# Designing a nanobody against a DUF86 domain-containing protein

An isoleucine sits next to last in the chain of the target, a DUF86 domain-containing protein from Eubacteriales, offering a binder both a hydrophobic side chain and a backbone open to hydrogen bonding. The surrounding site is mostly helical, with nonpolar residues flanked by charged ones.

Target sequence: MNEDRLLAVIADMSESIEQLKQCRIILESKEEDETSIFITYGLKQLFVESFITVEDFTSIMLKELKRFKIGIDMRQGLSILLENHIIDERQNDFLNAARLLRNRISHRYKEPSREELMAFVKNQEDSFDEILTVMKRQLIK

Starting nanobody: QLQLVESGGGLVQAGGSMRLSCAASRNISLIIYGWHRQAPGKQRELVAKILDDLTDYADSVKGRFTISRDNTKNTVYLQMNSLKVEDTAVYYCAARVLRTGETYWGQGTQVTVSS

A model of the two together, with the target as the first chain:
């Protein structure tokens, strides 16, 4: 296992989750003003960055399992993690929902609203924390 | 930087128990604490490690040793039960900061298990 890369992934994920939660809290607690659009871009960017970190983690695990292939898509990667009990079914459902939402951010005609993204982050706070714990468990073993 | 100070070592009879303590000079998040040991003429080996409440142990100590952490005291413990003569070593506290990858070591504490 590339331990140095996994350390960086865990640190980045921890920071991204914290910033994502703070960004959501600011947008909820604050009356909309001229700064809100910039904070919304921040929320979007932080969500994308958190998912890139999940992609990096998945790549590291697939290489450890000797299941990495060039061109493997993220849905297939997550299925392999589930098969190997690195994640459970609820976590797999969460990550696939996050994947689909992240894909919509990349499509300029399907972009989620600020409210949709904020609701996802708020409703899935525990799920983000669980994925970070999954990453930490792989490091300590 | 981070300083680690071990205490609690000494002489103990086989079958006995002992608890080691490691006081950290700072509270750092995203940090792996570990206990390592080095017997005379042998290489230093990992005994136990902890990240948050997640733990892992060397096979030779599973079921006998317990690593734990008190965040209010910035202290990591190694509870050693059912001690064997083979557990005789200098025990070192180590910390690896995840963000930097840097590892810090204490000066070590001697544990001697007599038959």
């Amino acid at each position: 296992m590339n331990e140095d890369r996994l350390l960086a992934v865990i640190a980045d994920m921890s920071e991204s989750i914290e910033q994502l939660k703070q960004c959501r809290i600011i947008l909820e607690s604050k009356e909309e003003d001229e700064t809100s659009i910039f904070i919304t871009y921040g929320l979007k960017q932080l969500f994308v960055e958190s998912f890139i970190t999940v992609e990096d983690f998945t790549s590291i695990m697939l290489k450890e399992l000797k299941r990495f292939k060039i061109g493997i898509d993220m849905r297939q990667g997550l299925s392999i993690l589930l098969e190997n009990h690195i994640i459970d079914e609820r976590q797999n459902d969460f990550l696939n929902a996050a994947r689909l939402l992240r894909n919509r951010i990349s499509h300029r005609y399907k972009e989620p609203s600020r409210e949709e993204l904020m609701a996802f982050v708020k409703n899935q706070e525990d799920s983000f924390d669980e994925i970070l714990t999954v990453m930490k468990r792989q490091l300590i073993k | 930087q981070l300083q680690l100070v071990e205490s609690g070592g000494g002489l103990v009879q086989a079958g006995g128990s002992m608890r080691l303590s490691c006081a950290a000079s700072r509270n750092i998040s995203l940090i792996i604490y570990g206990w390592h040991r080095q017997a005379p003429g042998k290489q230093r080996e990992l005994v136990a490690k902890i990240l948050d409440d997640l733990t892992d142990y060397a096979d030779s100590v599973k079921g006998r040793f317990t690593i734990s952490r008190d965040n209010t005291k910035n202290t990591v413990y190694l509870q050693m039960n059912s001690l064997k003569v083979e557990d005789t070593a200098v025990y070192y506290c180590a910390a690896r900061v995840l963000r930097t990858g840097e590892t810090y070591w204490g000066q070590g504490t001697q544990v001697t298990v007599s038959s």

All structures and binding outcomes here are computed predictions, not laboratory measurements. Numbering runs sequentially along each chain and follows no antibody scheme.

The nanobody's CDR2 loop meets that isoleucine, I140, and the nearby target residues K136, R137 and K141. CDR3 lies mainly along the target's first helix, and CDR1 touches both regions. Each round makes swaps in the parent, the best design so far.

## Round 1: L98→V

L98 in CDR3 rests against target L7, I10 and L139. What does a shorter hydrophobic side chain do?

Result: The variant is predicted to bind better and becomes the parent. V98 keeps target L7 and I10 but gives up L139. Binder L51 and D52 gain packing against target I140 and K136, respectively, while binder L30 leaves target S14 and binder L54 leaves I140. The smaller residue may let the nanobody settle differently.

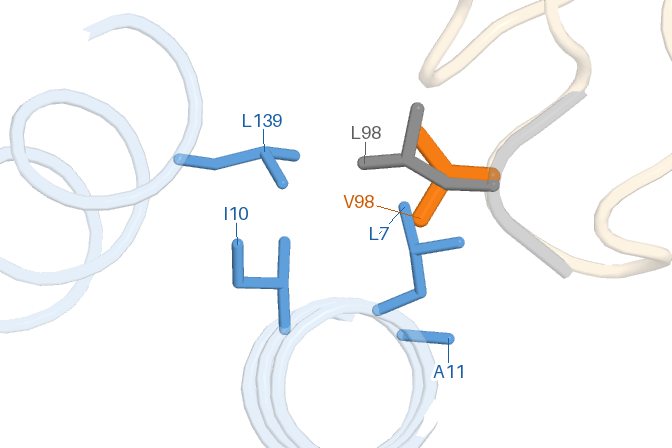
L98→V with target L7, I10, A11 and L139, the old side chain in gray, the new in orange and the target in blue. The close-ups each come from a single predicted structure, whose polar contacts are dashed; the text counts only contacts that most of the models share.

## Round 2: I28→P, I31→V, T103→S

I28 and I31 in CDR1 and T103 in CDR3 have no lasting contact with the target. Does swapping them matter?

Result: This design is a poorer predicted binder, so the parent stays. The new residues also sit out of contact, but binder L51 loses target I140. An indirect change in loop shape is one possible cause.

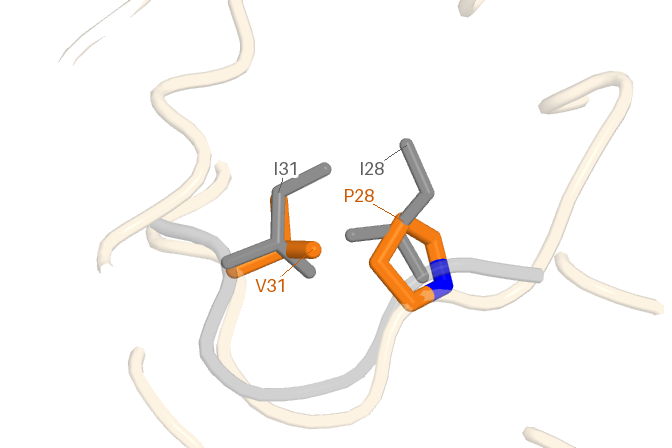
The binder swaps I28→P and I31→V, with no target residue near enough to draw.

## Round 3: R96→N, V98→H

In CDR3, R96 forms salt bridges with target E3 and D4, and V98 lies against target L7 and I10. How do asparagine and histidine compare?

Result: The variant is predicted to bind far worse and is dropped. N96 only grazes target L7, while H98 meets target L7, A8 and A11. Binder L51 and D52 lose packing, and binder R99 loses its salt bridge to target E15. Removing a charge and placing a polar ring on a nonpolar patch could both contribute.

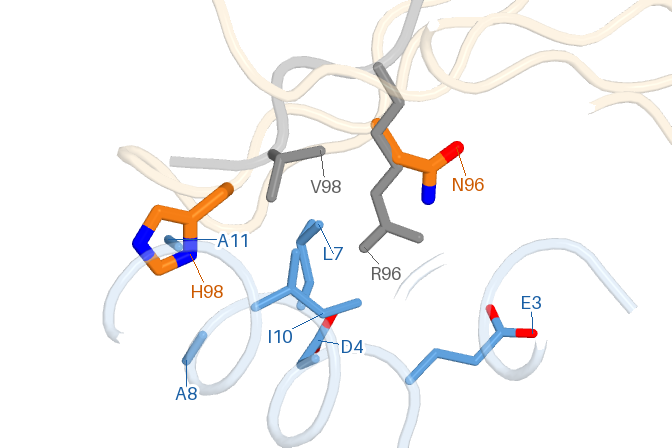
R96→N and V98→H with target E3, D4, L7, A8, I10 and A11.

## Round 4: V97→L, G101→R

V97 in CDR3 makes no stable target contact, and nearby G101 just brushes target L7. What happens when both grow?

Result: The pair gives a better predicted binder, and both swaps carry forward. R101 packs against target D4 and L7, while L97 stays out of contact. Binder R99 loses its salt bridge to target E15. Arginine's reach and positive charge plausibly suit this acidic end of the helix, though neither swap is tested alone.

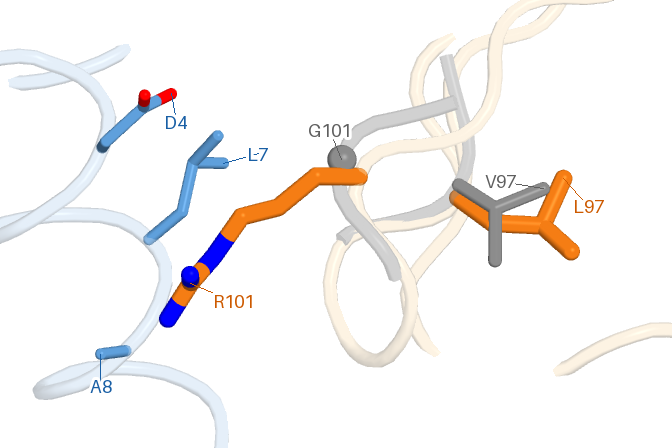
V97→L and G101→R with target D4, L7 and A8.

## Round 5: L54→D, T55→F, R99→D

In CDR2, L54 lies across target T133, K136, R137 and I140, and T55 skims I140. R99 in CDR3 lightly touches target A11 and S14. How do two acids and an aromatic ring fare?

Result: The design is predicted to bind far worse, and the parent stands. It has no reliable modelled position on the target, so new contacts cannot be read. Losing leucine's broad packing is a plausible cost, but the other swaps may share the blame.

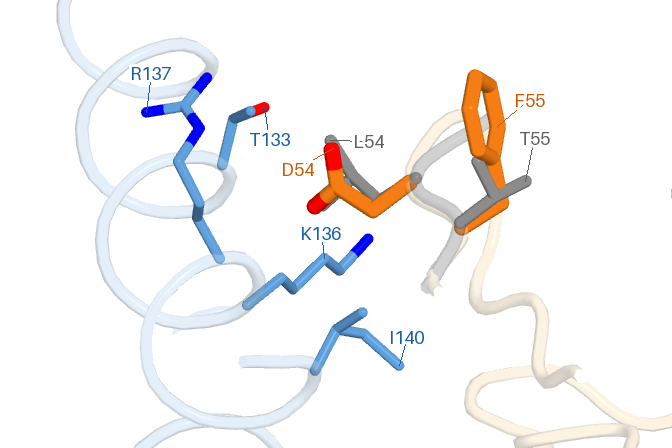
L54→D and T55→F, overlaid on the parent's pose, with target T133, K136, R137 and I140.

## Round 6: K49→Y, R96→K

K49 in CDR2 packs against target I140 and hydrogen-bonds to its backbone. Binder R96 pairs with target E3 and D4. What do tyrosine and lysine change?

Result: They make a far poorer predicted binder and are discarded. Y49 still contacts target I140 but lacks the hydrogen bond, and K96 bridges only to target E3. Either loss may matter. Arginine's broad charged group probably spans neighbouring acids more easily than lysine's amine.

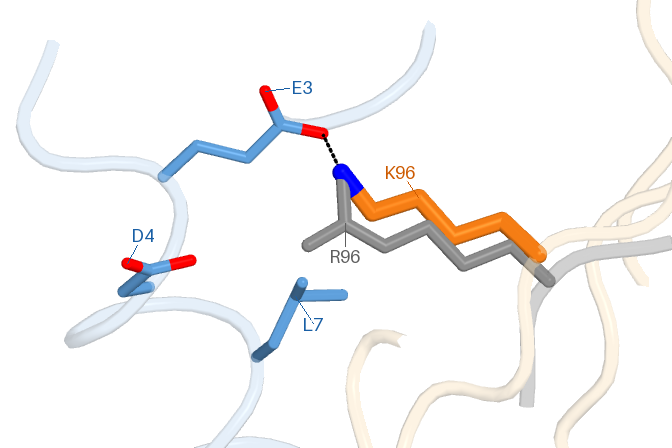
R96→K with target E3, D4 and L7.

## Round 7: L54→D, R96→Y

Binder L54 covers target T133, K136, R137 and I140, while binder R96 engages target E3 and D4. What follows from aspartate and tyrosine here?

Result: This variant is predicted to bind far worse and is set aside. Its placement on the target is uncertain. The swaps remove a hydrophobic side chain from one side of the interface and a positive charge from the other, which may loosen both.

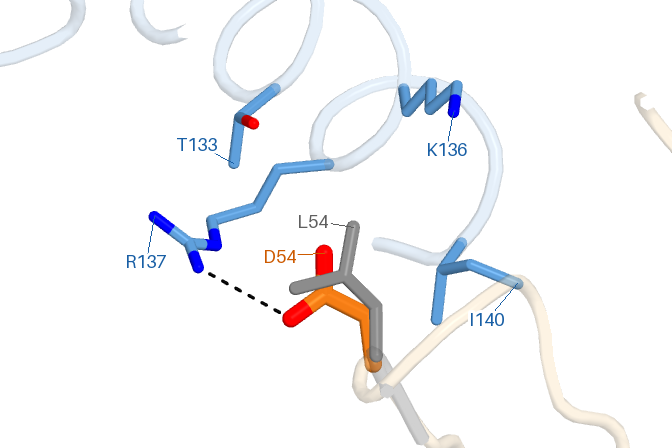
L54→D with target T133, K136, R137 and I140.

## Round 8: K49→A, L51→P

In CDR2, K49 holds the backbone of target I140, and L51 sits against target K136 and I140. How does the loop respond to alanine and proline?

Result: The design is a far poorer predicted binder, leaving the parent unchanged. No dependable arrangement of the complex emerges. Alanine cannot supply lysine's side-chain hydrogen bond and proline may distort the loop, but these effects are not separated.

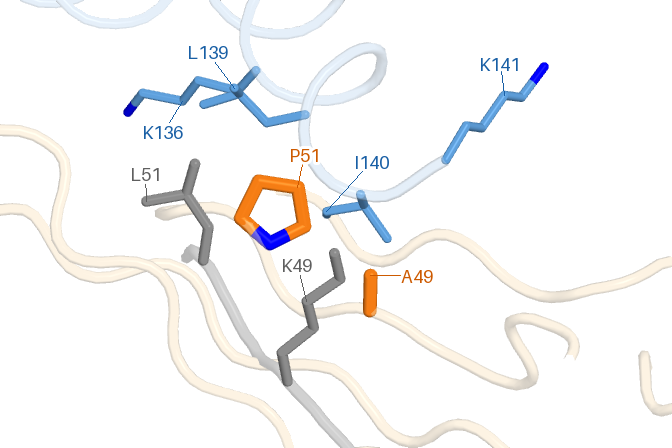
K49→A and L51→P with target K136, L139, I140 and K141.

## Round 9: D52→Y, T55→I, V98→M

Binder D52 packs against target K136 and forms a salt bridge with it. Binder T55 grazes target I140, and binder V98 now contacts target L7, I10 and A11. What do larger residues do?

Result: Together they are predicted to bind far worse, and none is kept. The model cannot place this nanobody with confidence. Losing the charge opposite target K136 is one likely cost, and a longer residue at binder position 98 may be another.

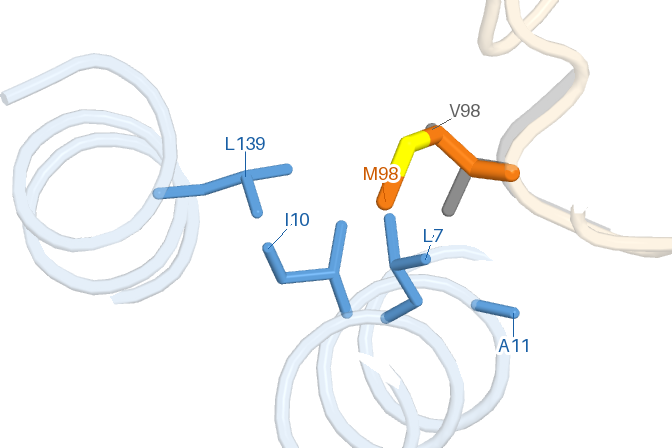
V98→M, overlaid on the parent's pose, with target L7, I10, A11 and L139.

## Round 10: L51→I, D52→Y, V98→L

Binder L51 touches target K136 and I140, binder D52 pairs with K136, and binder V98 rests on target L7, I10 and A11. How does this more hydrophobic set compare?

Result: It is a far poorer predicted binder and is rejected. The pose is too uncertain to assign contacts. D52→Y is shared with the previous round, suggesting that the salt bridge matters without isolating it.

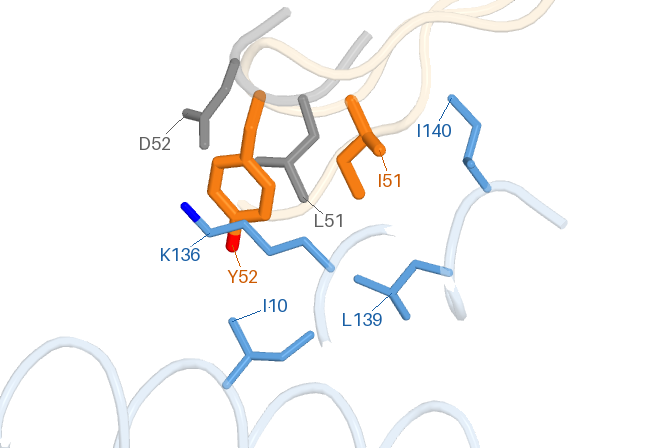
L51→I and D52→Y with target I10, K136, L139 and I140.

## Round 11: I32→M, L54→W, V98→A

I32 in CDR1 leans on target L139. Binder L54 spans target T133, K136, R137 and I140, and binder V98 meets target L7, I10 and A11. What if all three stay nonpolar but change shape?

Result: The variant is predicted to bind far worse, so the parent remains. No trustworthy pose is available to explain why. Tryptophan might be too bulky, or alanine too small to fill valine's place.

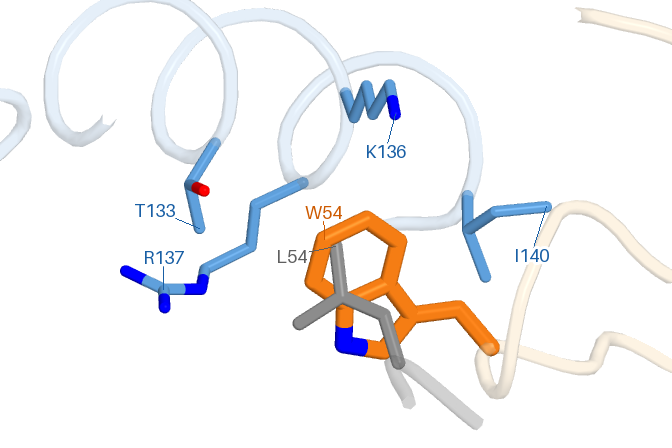
L54→W with target T133, K136, R137 and I140.

## Round 12: V98→L

Binder V98 contacts target L7, I10 and A11. With binder L97 and R101 now present, what does restoring leucine do?

Result: The reversal is predicted to bind worse, and valine stays. L98 touches target L7, I10 and L139, and binder L30 picks up target A11, but binder L51 loses target I140. This mirrors round 1 and suggests that extra length here costs packing in CDR2.

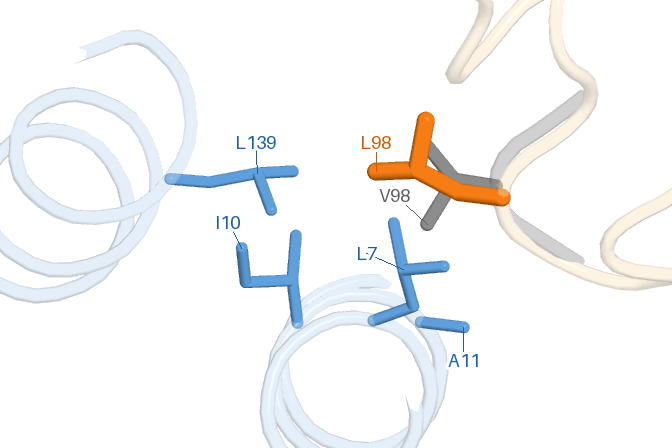
V98→L with target L7, I10, A11 and L139.

## Round 13: I28→V, I32→V, D56→N

In CDR1, I28 has no steady partner and I32 packs against target L139. D56 in CDR2 rests on target I140. What comes of trimming both isoleucines and neutralizing the acid?

Result: The design is a better predicted binder and becomes the parent. N56 hydrogen-bonds to the backbone of target I140 and packs against target K141. V32 only skims target L139 and I140, and V28 remains out of contact. Unlike aspartate, asparagine can donate a side-chain hydrogen bond, which may explain the gain, although the valines could contribute.

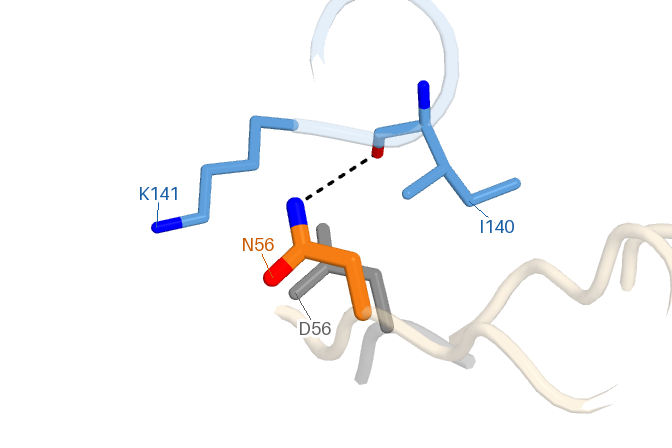
D56→N with target I140 and K141.

## Round 14: L30→G, R101→K

L30 in CDR1 makes glancing contact with target I10, A11, S14 and K136. Binder R101 lies against target D4 and L7. How do glycine and lysine fare?

Result: This pair is predicted to bind far worse and is dropped. G30 has no stable contact, yet K101 keeps arginine's packing and adds a hydrogen bond to the backbone of target D4. Binder R96 gains packing with target L7, and binder R99 again bridges to target E15. These contacts do not explain the outcome, though glycine may make CDR1 too flexible.

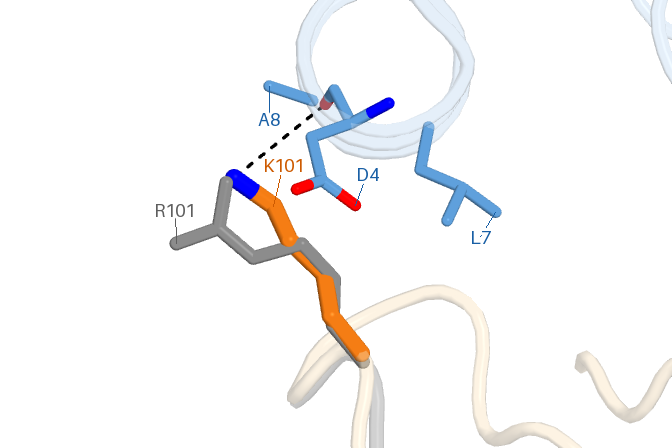
R101→K with target D4, L7 and A8.

## Round 15: V32→I, V98→L

Binder V32 brushes target L139 and I140, and binder V98 sits on target L7, I10 and A11. What happens when both revert to their starting residues?

Result: The variant is a poorer predicted binder, so both valines remain. I32 and L98 each reach target L139 and binder L30 gains target A11, but binder L51 again loses target I140. Round 12 suggests that the leucine could be enough to account for this.

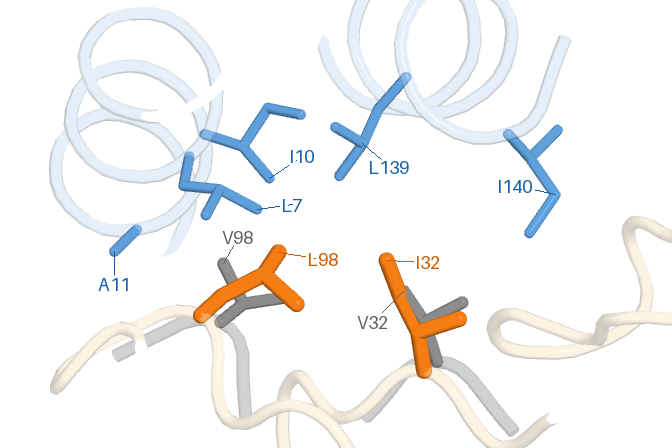
V32→I and V98→L with target L7, I10, A11, L139 and I140.

## Round 16: R96→I, V98→M, R101→K

Within CDR3, R96 bridges to target E3 and D4, V98 contacts target L7, I10 and A11, and R101 meets target D4 and L7. What does swapping all three do?

Result: The design is predicted to bind worse and is not kept. I96 loses the salt bridges and merely grazes target L7. M98 trades target A11 for L139, binder L30 picks up A11, and K101 retains arginine's partners. The lost charge probably hurts, but the contacts do not explain why the setback is milder than in other rounds that replace R96.

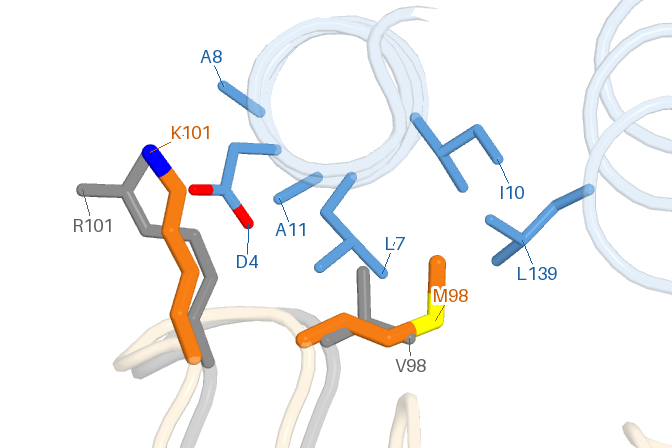
V98→M and R101→K with target D4, L7, A8, I10, A11 and L139.

## The final design

The best design comes from round 13 and is predicted to bind far better than the start, with a confidently modelled interface. It carries I28→V, I32→V, D56→N, V97→L, L98→V and G101→R.

Final nanobody: QLQLVESGGGLVQAGGSMRLSCAASRNVSLIVYGWHRQAPGKQRELVAKILDDLTNYADSVKGRFTISRDNTKNTVYLQMNSLKVEDTAVYYCAARLVRTRETYWGQGTQVTVSS

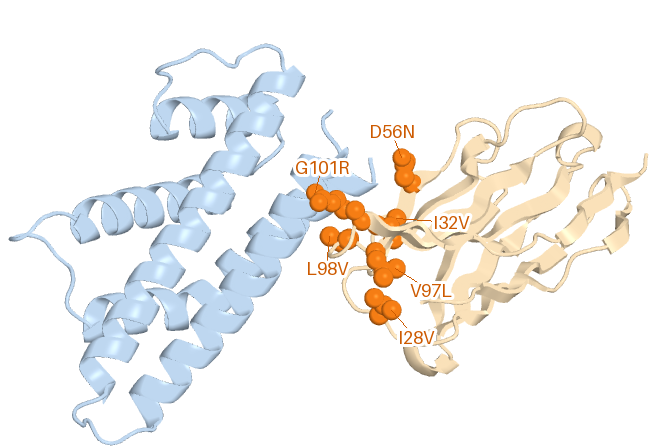
The whole final complex, with the target in pale blue, the binder in pale orange and side chains that differ from the start as orange spheres.

## What this target wants from a binder

In CDR3, the predictions favor arginine at 96 to bridge target E3 and D4, arginine at 101 to lie along target D4 and L7, and a compact valine at 98 against target L7, I10 and A11. Only the preference for valine over leucine rests on single swaps; the rest is inferred from combinations.

In CDR2, they favor the hydrogen-bond donors K49 and N56 for the backbone of target I140, the acidic D52 opposite target K136, and leucines at 51 and 54 to pack along the target's last helix.

The predictions argue against lengthening binder residue 98, even to reach target L139, and against combinations that replace R96 or D52, make position 54 acidic or bulky, or put glycine at 30 or proline at 51.